# Side-chain preferences of a minibinder against an HTH asnC-type domain-containing protein

Target sequence: MQLDRFDKQILEILTHEDLNLNELSERINLSVSSVHRRIKLLIEANVMTSLKREINYAKLGFKLHILLQVSLSKHDSETFDVFLAEIESIAEVINAYLVTGQSADFIVELVAKDMENYSEILLRRIAKIDNVTALHSSFVIKKYDVFNCHSMLSHI

Starting binder sequence: GPLRITAIEKDLKRNTSTVSYEVKGEDDEDTYFKYFKQGYLAFRRDARRNKRNGEYDDLSDEDKQLLEDFLEVMDEYVEKMEKKIAKRRQ

Predicted complex (target, then binder):
């Protein structure tokens, strides 16, 4: 799919702002129907994949943000599927990534209210999953918002 | 497979912090705490040294507060667990 300048402007705006169709139409000087059609096409092409709002979990009392490295003893698809099924049942997990490298097979991103909450998830849930051999917690002190959508889209 | 808990000291010099342990599945809450505390106290020692040495002086007030919030959460956990363990040994 090729993006024109208006498609890029829509993507740029929506990565930073929650504007409705009327507000977008006014900002980029297109009709509402044109903006609506372009957004529909971006979604259909899977270029625009999420309509979810980001939640500031810290404001809801989730004081910890963790990147958990997980090592498994077996690296076949059945073992990964079992692991992922268990991870999906944990409400505090917000993302999971299968990774390359020597130290881990997955990175699991979690939020937790405090260390009592996190240690219970870790020791009673995650550590009990078959084939898990090592767990390493990295506690995020600061997340930097460094994504520059305008700069990236200028290379397309 | 079985899991064992260990603690790994974190490096703060790059303005990133990790408190890590390896888990081996026969461990309990007290064993996890022992290794967590070991790694956390090393991190806290380094943070206090860096503060004393002025390594944090050019941080924004917001960034300083994020570090203090992290230390507070972890200090609270250490205090709670030490009281819990002390009660079990009475």

The site on this HTH asnC-type domain-containing protein centres on a strand, T133 to F139, and the following loop, which carries I141 and K142. The target also presents a helical surface formed by M115, S119, L122, L123 and A127, and a patch at K63 and L64. The 90-residue binder initially meets the site through its second strand, a loop and both helices. Below, target residues are identified as such, and all others belong to the binder.

All structures are predicted, and every effect comes from comparing computed interfaces rather than from measurement. Each variant is built on, and judged against, the best design so far, termed the baseline.

## The target strand and its flanks

The variant combining I8T and D27P ranks far higher than the start and becomes the baseline. Neither original residue keeps a steady contact with the target. In the first strand, T8 now hydrogen bonds to target H136 and pairs its backbone with target S137, while P27, in a loop, rests against target L123. The pose shifts: L3 and R4 engage the target strand as S20 and V23 let go of it. A small hydroxyl beside histidine and a nonpolar ring beside leucine both make chemical sense, but their contributions cannot be separated.

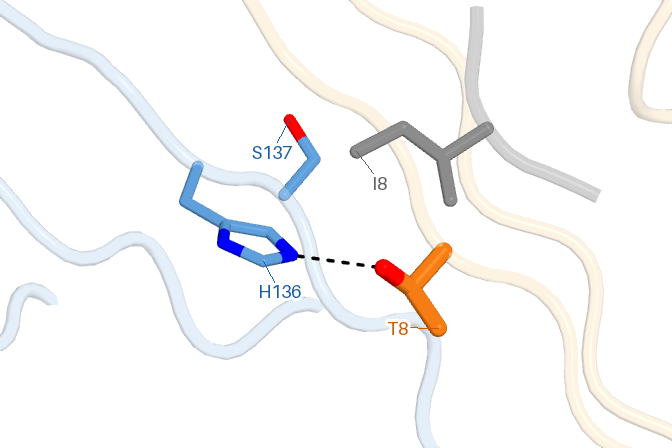
I8T beside target H136 and S137, with the old binder laid onto the new pose, the old side chain in gray, the new in orange and target residues in blue. Throughout, dashed lines are the polar contacts of just the one model drawn; the text follows the consensus of the predictions, so the two can differ.

P27V with V73D is predicted to be damaging and is not retained. V27 preserves the contact with target L123. In the second helix, D73 forms a salt bridge with target K63 but gives up the contact valine makes with target L64. The charge pair may not repay the lost nonpolar packing, or the loop may miss the rigidity of proline.

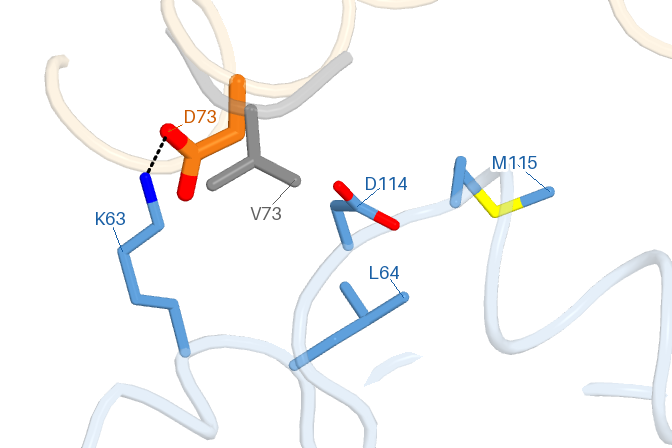
V73D with target K63, L64, D114 and M115.

Introducing L66I and F70Y into the second helix leaves the rank about the same, so the baseline stands. I66 touches target I141 as well as K142, and Y70 lies against target F139 and I141 just as phenylalanine does. This patch appears to accept conservative changes.

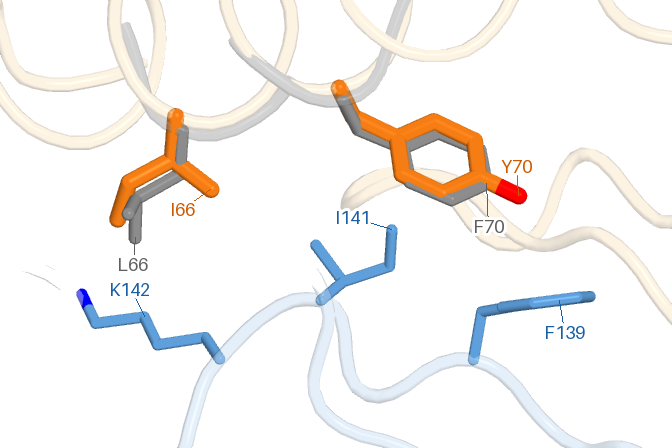
F70Y and L66I beside target F139, I141 and K142.

## The binder's strands and first helix

R14G, in the second strand, is predicted to be advantageous and is carried forward. Neither arginine nor glycine makes a stable contact with the target, so the contacts do not explain the gain.

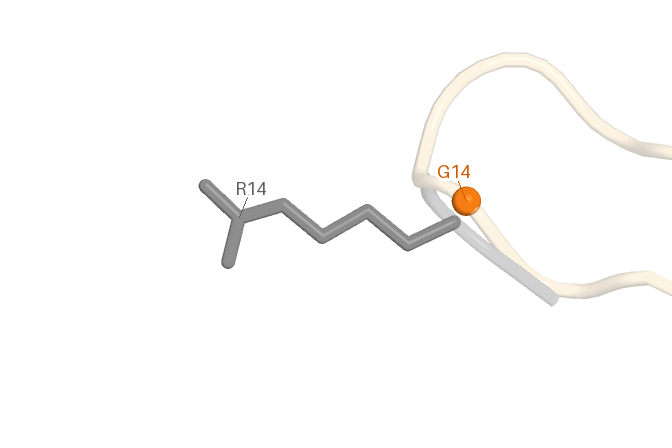
R14G, with no target residue close enough to be drawn.

With A7Q and L12F, the design ranks higher, and both mutations enter the baseline. Q7 settles against target F139, which alanine only grazes. In the loop, F12 keeps the leucine's contact with target I141 and extends to target K142, plausibly because a broad ring can also cover the aliphatic part of lysine. Elsewhere, P27 gains target A127 and F36 loses target F139.

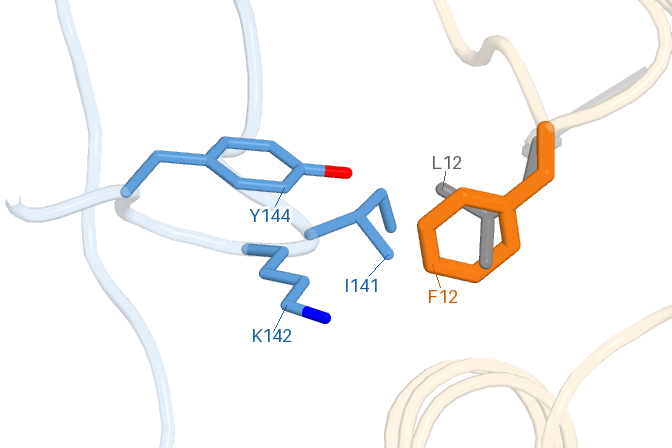
L12F with target I141, K142 and Y144.

The reversion Q7A, paired with Y32F, is predicted to be tolerated, and the baseline is unchanged. A7 draws back from target F139 while F36 regains it. In the first helix, F32 covers target M115, S119, L122 and L123 as tyrosine does, suggesting that the hydroxyl is dispensable. The result also hints that the preceding gain does not depend on Q7.

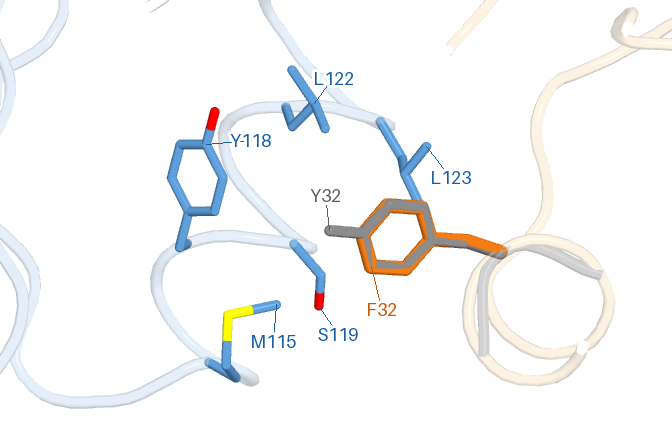
Y32F among target M115, Y118, S119, L122 and L123.

L3H together with T6H ranks far lower and is discarded. L3 nestles among target A127, V132, T133, A134 and L135, whereas H3 makes only a backbone hydrogen bond to target T133. H6 preserves the threonine's backbone pairing with target L135 and S137 and its contact with target H136. P27 also leaves target A127, and the salt bridge from K84 to target E116 disappears. Withdrawal of leucine from a largely hydrophobic pocket is the likelier cause, although it is not isolated.

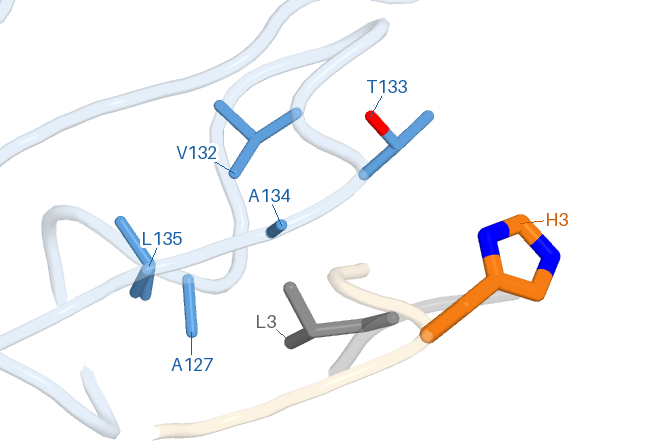
L3H with target A127, V132, T133, A134 and L135.

T8S alone ranks about level with the baseline and is not adopted. Serine keeps the hydrogen bond to target H136 and the backbone pairing with target S137, and also sits against the histidine. The methyl group of threonine therefore seems unnecessary.

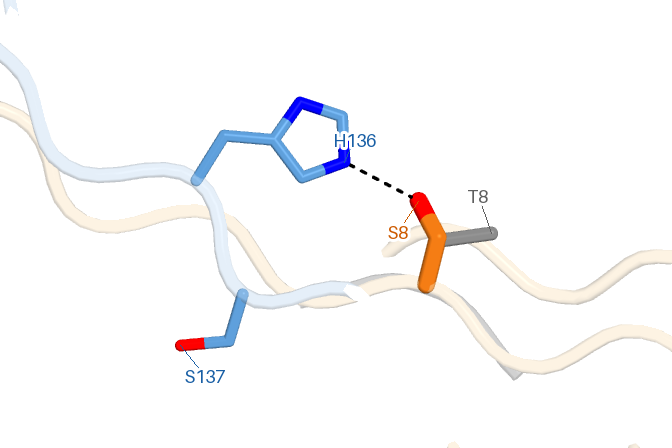
T8S beside target H136 and S137.

The pair R4F and Y32F is predicted to be tolerated, without displacing the baseline. Position 4 hydrogen bonds to target T133 and L135 through its backbone, which may explain why so different a side chain serves equally well. F32 again reproduces the tyrosine's contacts. I5 gains target L135, while Q7 loses target F139.

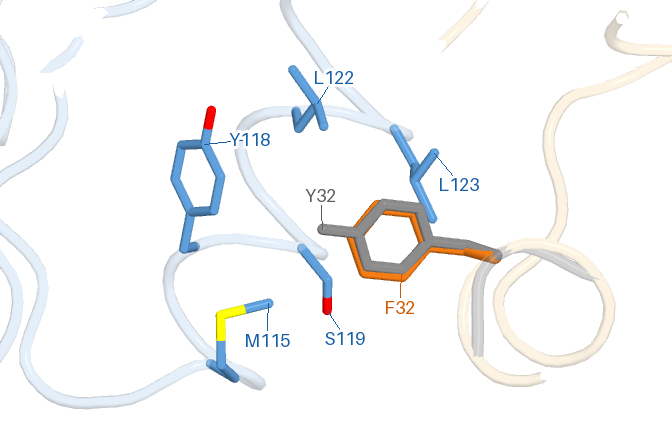
Y32F with target M115, Y118, S119, L122 and L123.

## The paired strand and the helical faces

Combining P2F, T6Q, T8N and M74W is predicted to be strongly damaging, and none is kept. F2, like proline, only skims the target. Q6 and N8 maintain the hydrogen bonds along the strand, and W74 meets target M115 and F139 as methionine does. I5 and Q7 gain contacts on the target strand, but P27 loses target A127 and F70 loses target I141. The bulky tryptophan might disturb neighbouring packing, yet the contacts identify no single cause.

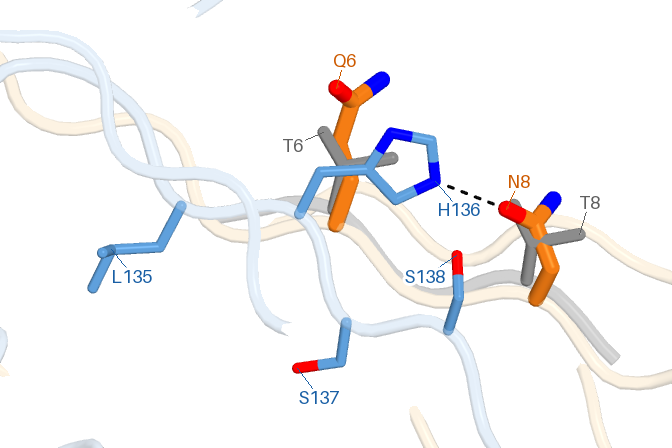
T6Q and T8N along target L135, H136, S137 and S138.

A variant carrying L3N, E29H, Y32F and L66F ranks lower and is set aside. N3 trades the leucine's pocket contacts for a backbone hydrogen bond to target T133, and P2 moves into part of the vacated space. Whereas E29 is peripheral, H29 lies against target S119, E120 and L123 and hydrogen bonds to target E120 and R124. F32 holds its place, and F66 switches from target K142 to I141. Q7, P27 and F70 all lose contacts. The new polar interactions apparently fail to offset the lost packing.

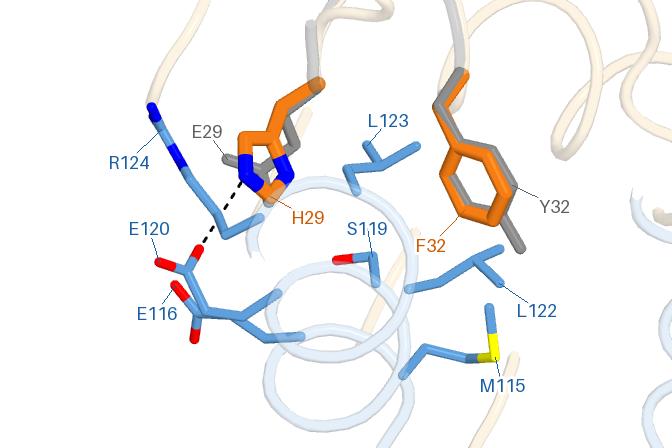
Y32F and E29H with target M115, E116, S119, E120, L122, L123 and R124.

Q7N, E9F, E62Y and V73I are jointly predicted to be advantageous and define the new baseline. F9 rests on target F139, which glutamate scarcely reaches, and F36 regains the same ring as N7 recedes from it. Position 62 stays at the margin of target K142. I73 keeps target K63 but not L64, and F70 loses target I141. Added aromatic packing around target F139 is a reasonable explanation, though no mutation is tested alone.

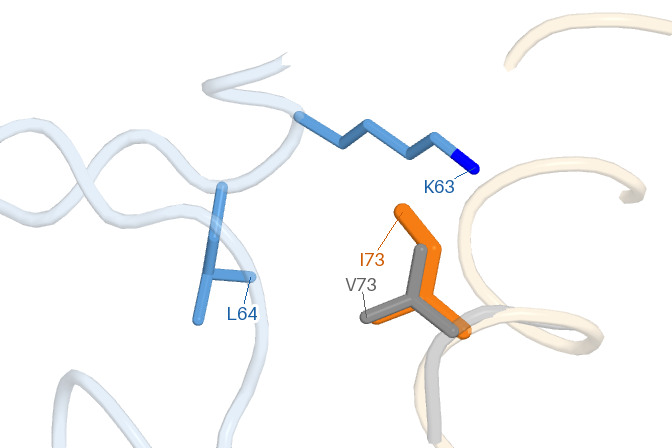
V73I beside target K63 and L64.

When L3N is paired with I5K, the design ranks lower, and the baseline is retained. N3 hydrogen bonds to the backbone of target A127 but abandons the leucine's packing. K5 reaches target L123, which isoleucine only brushes, while R4 gains target A134 and F70 regains target I141. As in the earlier variants at position 3, a polar replacement accompanies a decline, consistent with a pocket that prefers a hydrophobic occupant.

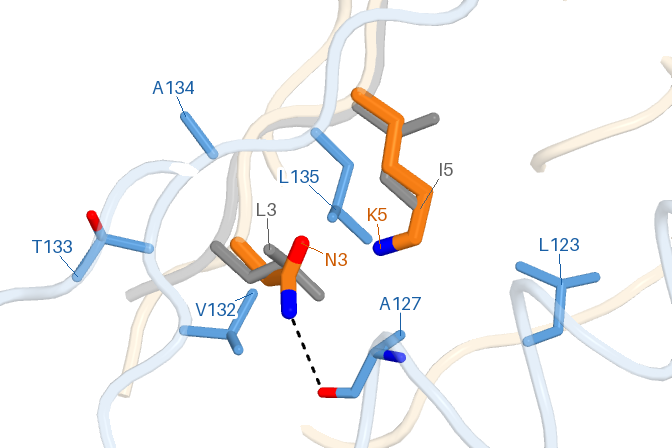
L3N and I5K with target L123, A127, V132, T133, A134 and L135.

## The first strand and the rim of the site

R4D with P27A has no appreciable effect on rank and is not carried forward. Despite the charge reversal, D4 keeps the backbone bonds to target T133 and L135, again suggesting a main-chain role. A27 still touches target L123 but lacks the proline's contact with target A127.

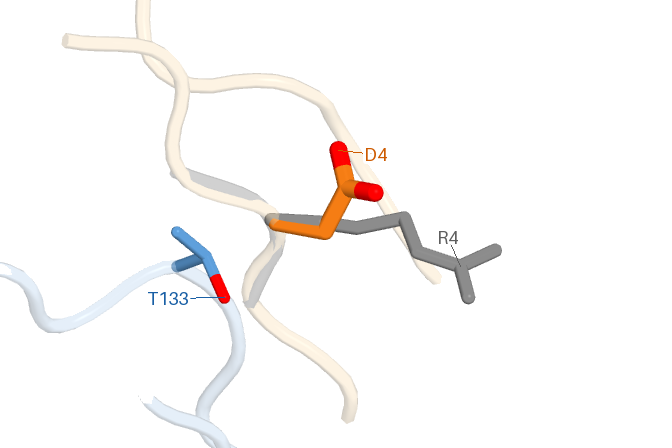
R4D beside target T133.

T6I and D11N are predicted to be tolerated together, leaving the baseline in place. Isoleucine, β-branched like threonine and similarly suited to a strand, preserves the pairing with target L135 and S137 and the contact with target H136. D11 is only marginally near target I141, and N11 makes no lasting contact. F12 loses target K142 at no evident cost.

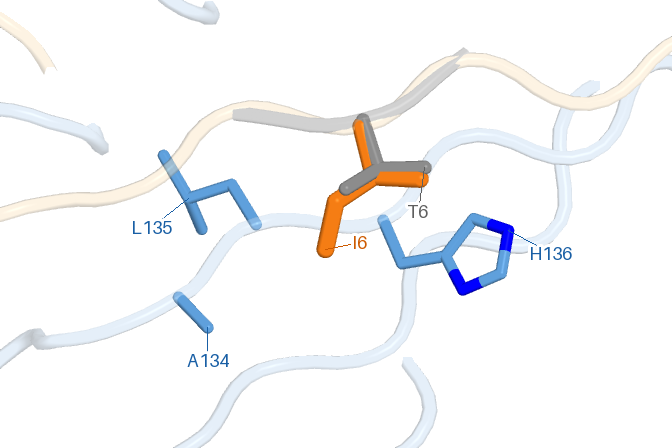
T6I with target A134, L135 and H136.

I5L plus the reversion I73V ranks alongside the baseline and is not adopted. L5 makes fuller contact with target L135 than isoleucine does, and V73 recovers target L64 while keeping target K63. Either branched aliphatic residue seems adequate at position 73.

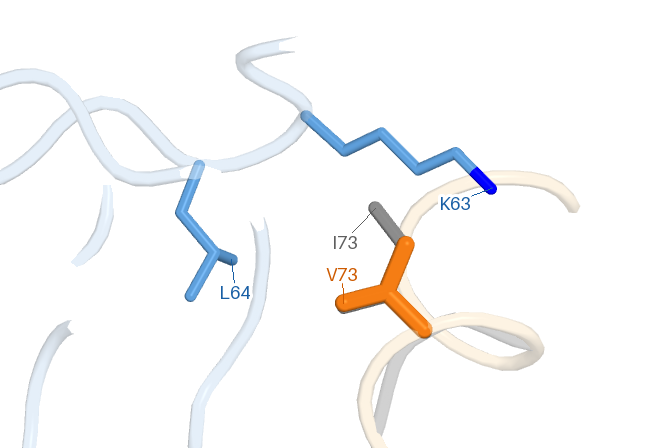
I73V beside target K63 and L64.

The combination of P2I and F12W is predicted to be tolerated, and the baseline holds. Position 2 remains at the fringe of the site. W12 keeps the contacts with target I141 and K142 and adds a hydrogen bond to target Y144. E26 gains a salt bridge with target K128, while P27 loses target A127. The extra polar contacts bring no net benefit.

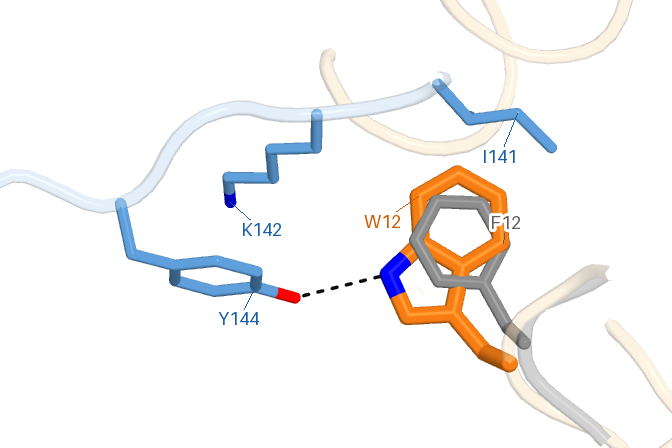
F12W with target I141, K142 and Y144.

## The whole interface

The best design is the baseline established by Q7N, E9F, E62Y and V73I. It ranks far higher than the start, from which it differs by A7N, I8T, E9F, L12F, R14G, D27P, E62Y and V73I.

Final binder sequence: GPLRITNTFKDFKGNTSTVSYEVKGEPDEDTYFKYFKQGYLAFRRDARRNKRNGEYDDLSDYDKQLLEDFLEIMDEYVEKMEKKIAKRRQ

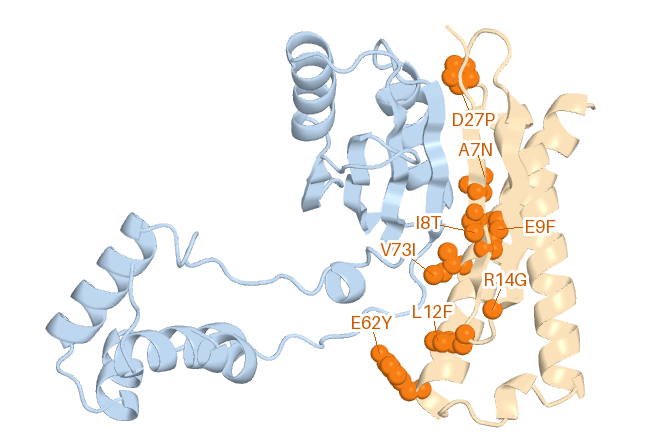
The whole final complex, with the target in pale blue, the binder in pale orange and side chains that differ from the start as orange spheres.

The predictions favor a binder strand that pairs with target T133, L135 and S137 through the backbone of positions 4, 6 and 8. Position 4 accepts varied side chains, position 6 threonine or isoleucine, and position 8 a small hydroxyl residue facing target H136.

Around this strand, they favor nonpolar packing: leucine at position 3, aromatic rings at 9, 36 and 70 against target F139, an aromatic at 12 over target I141, and tyrosine or phenylalanine at 32 on the helical surface. P27, M74 and valine or isoleucine at 73 extend the packing, bordered by salt bridges from D63 to target K142 and from K80 and K84 to target E116. Glycine is preferred to arginine at 14, although it makes no steady contact.

The predictions argue most consistently against polar residues at position 3. Aspartate at 73 and tryptophan at 74 also merit caution, though each appears only alongside other mutations, and new hydrogen bonds or salt bridges are not favored when they come at the expense of hydrophobic contact.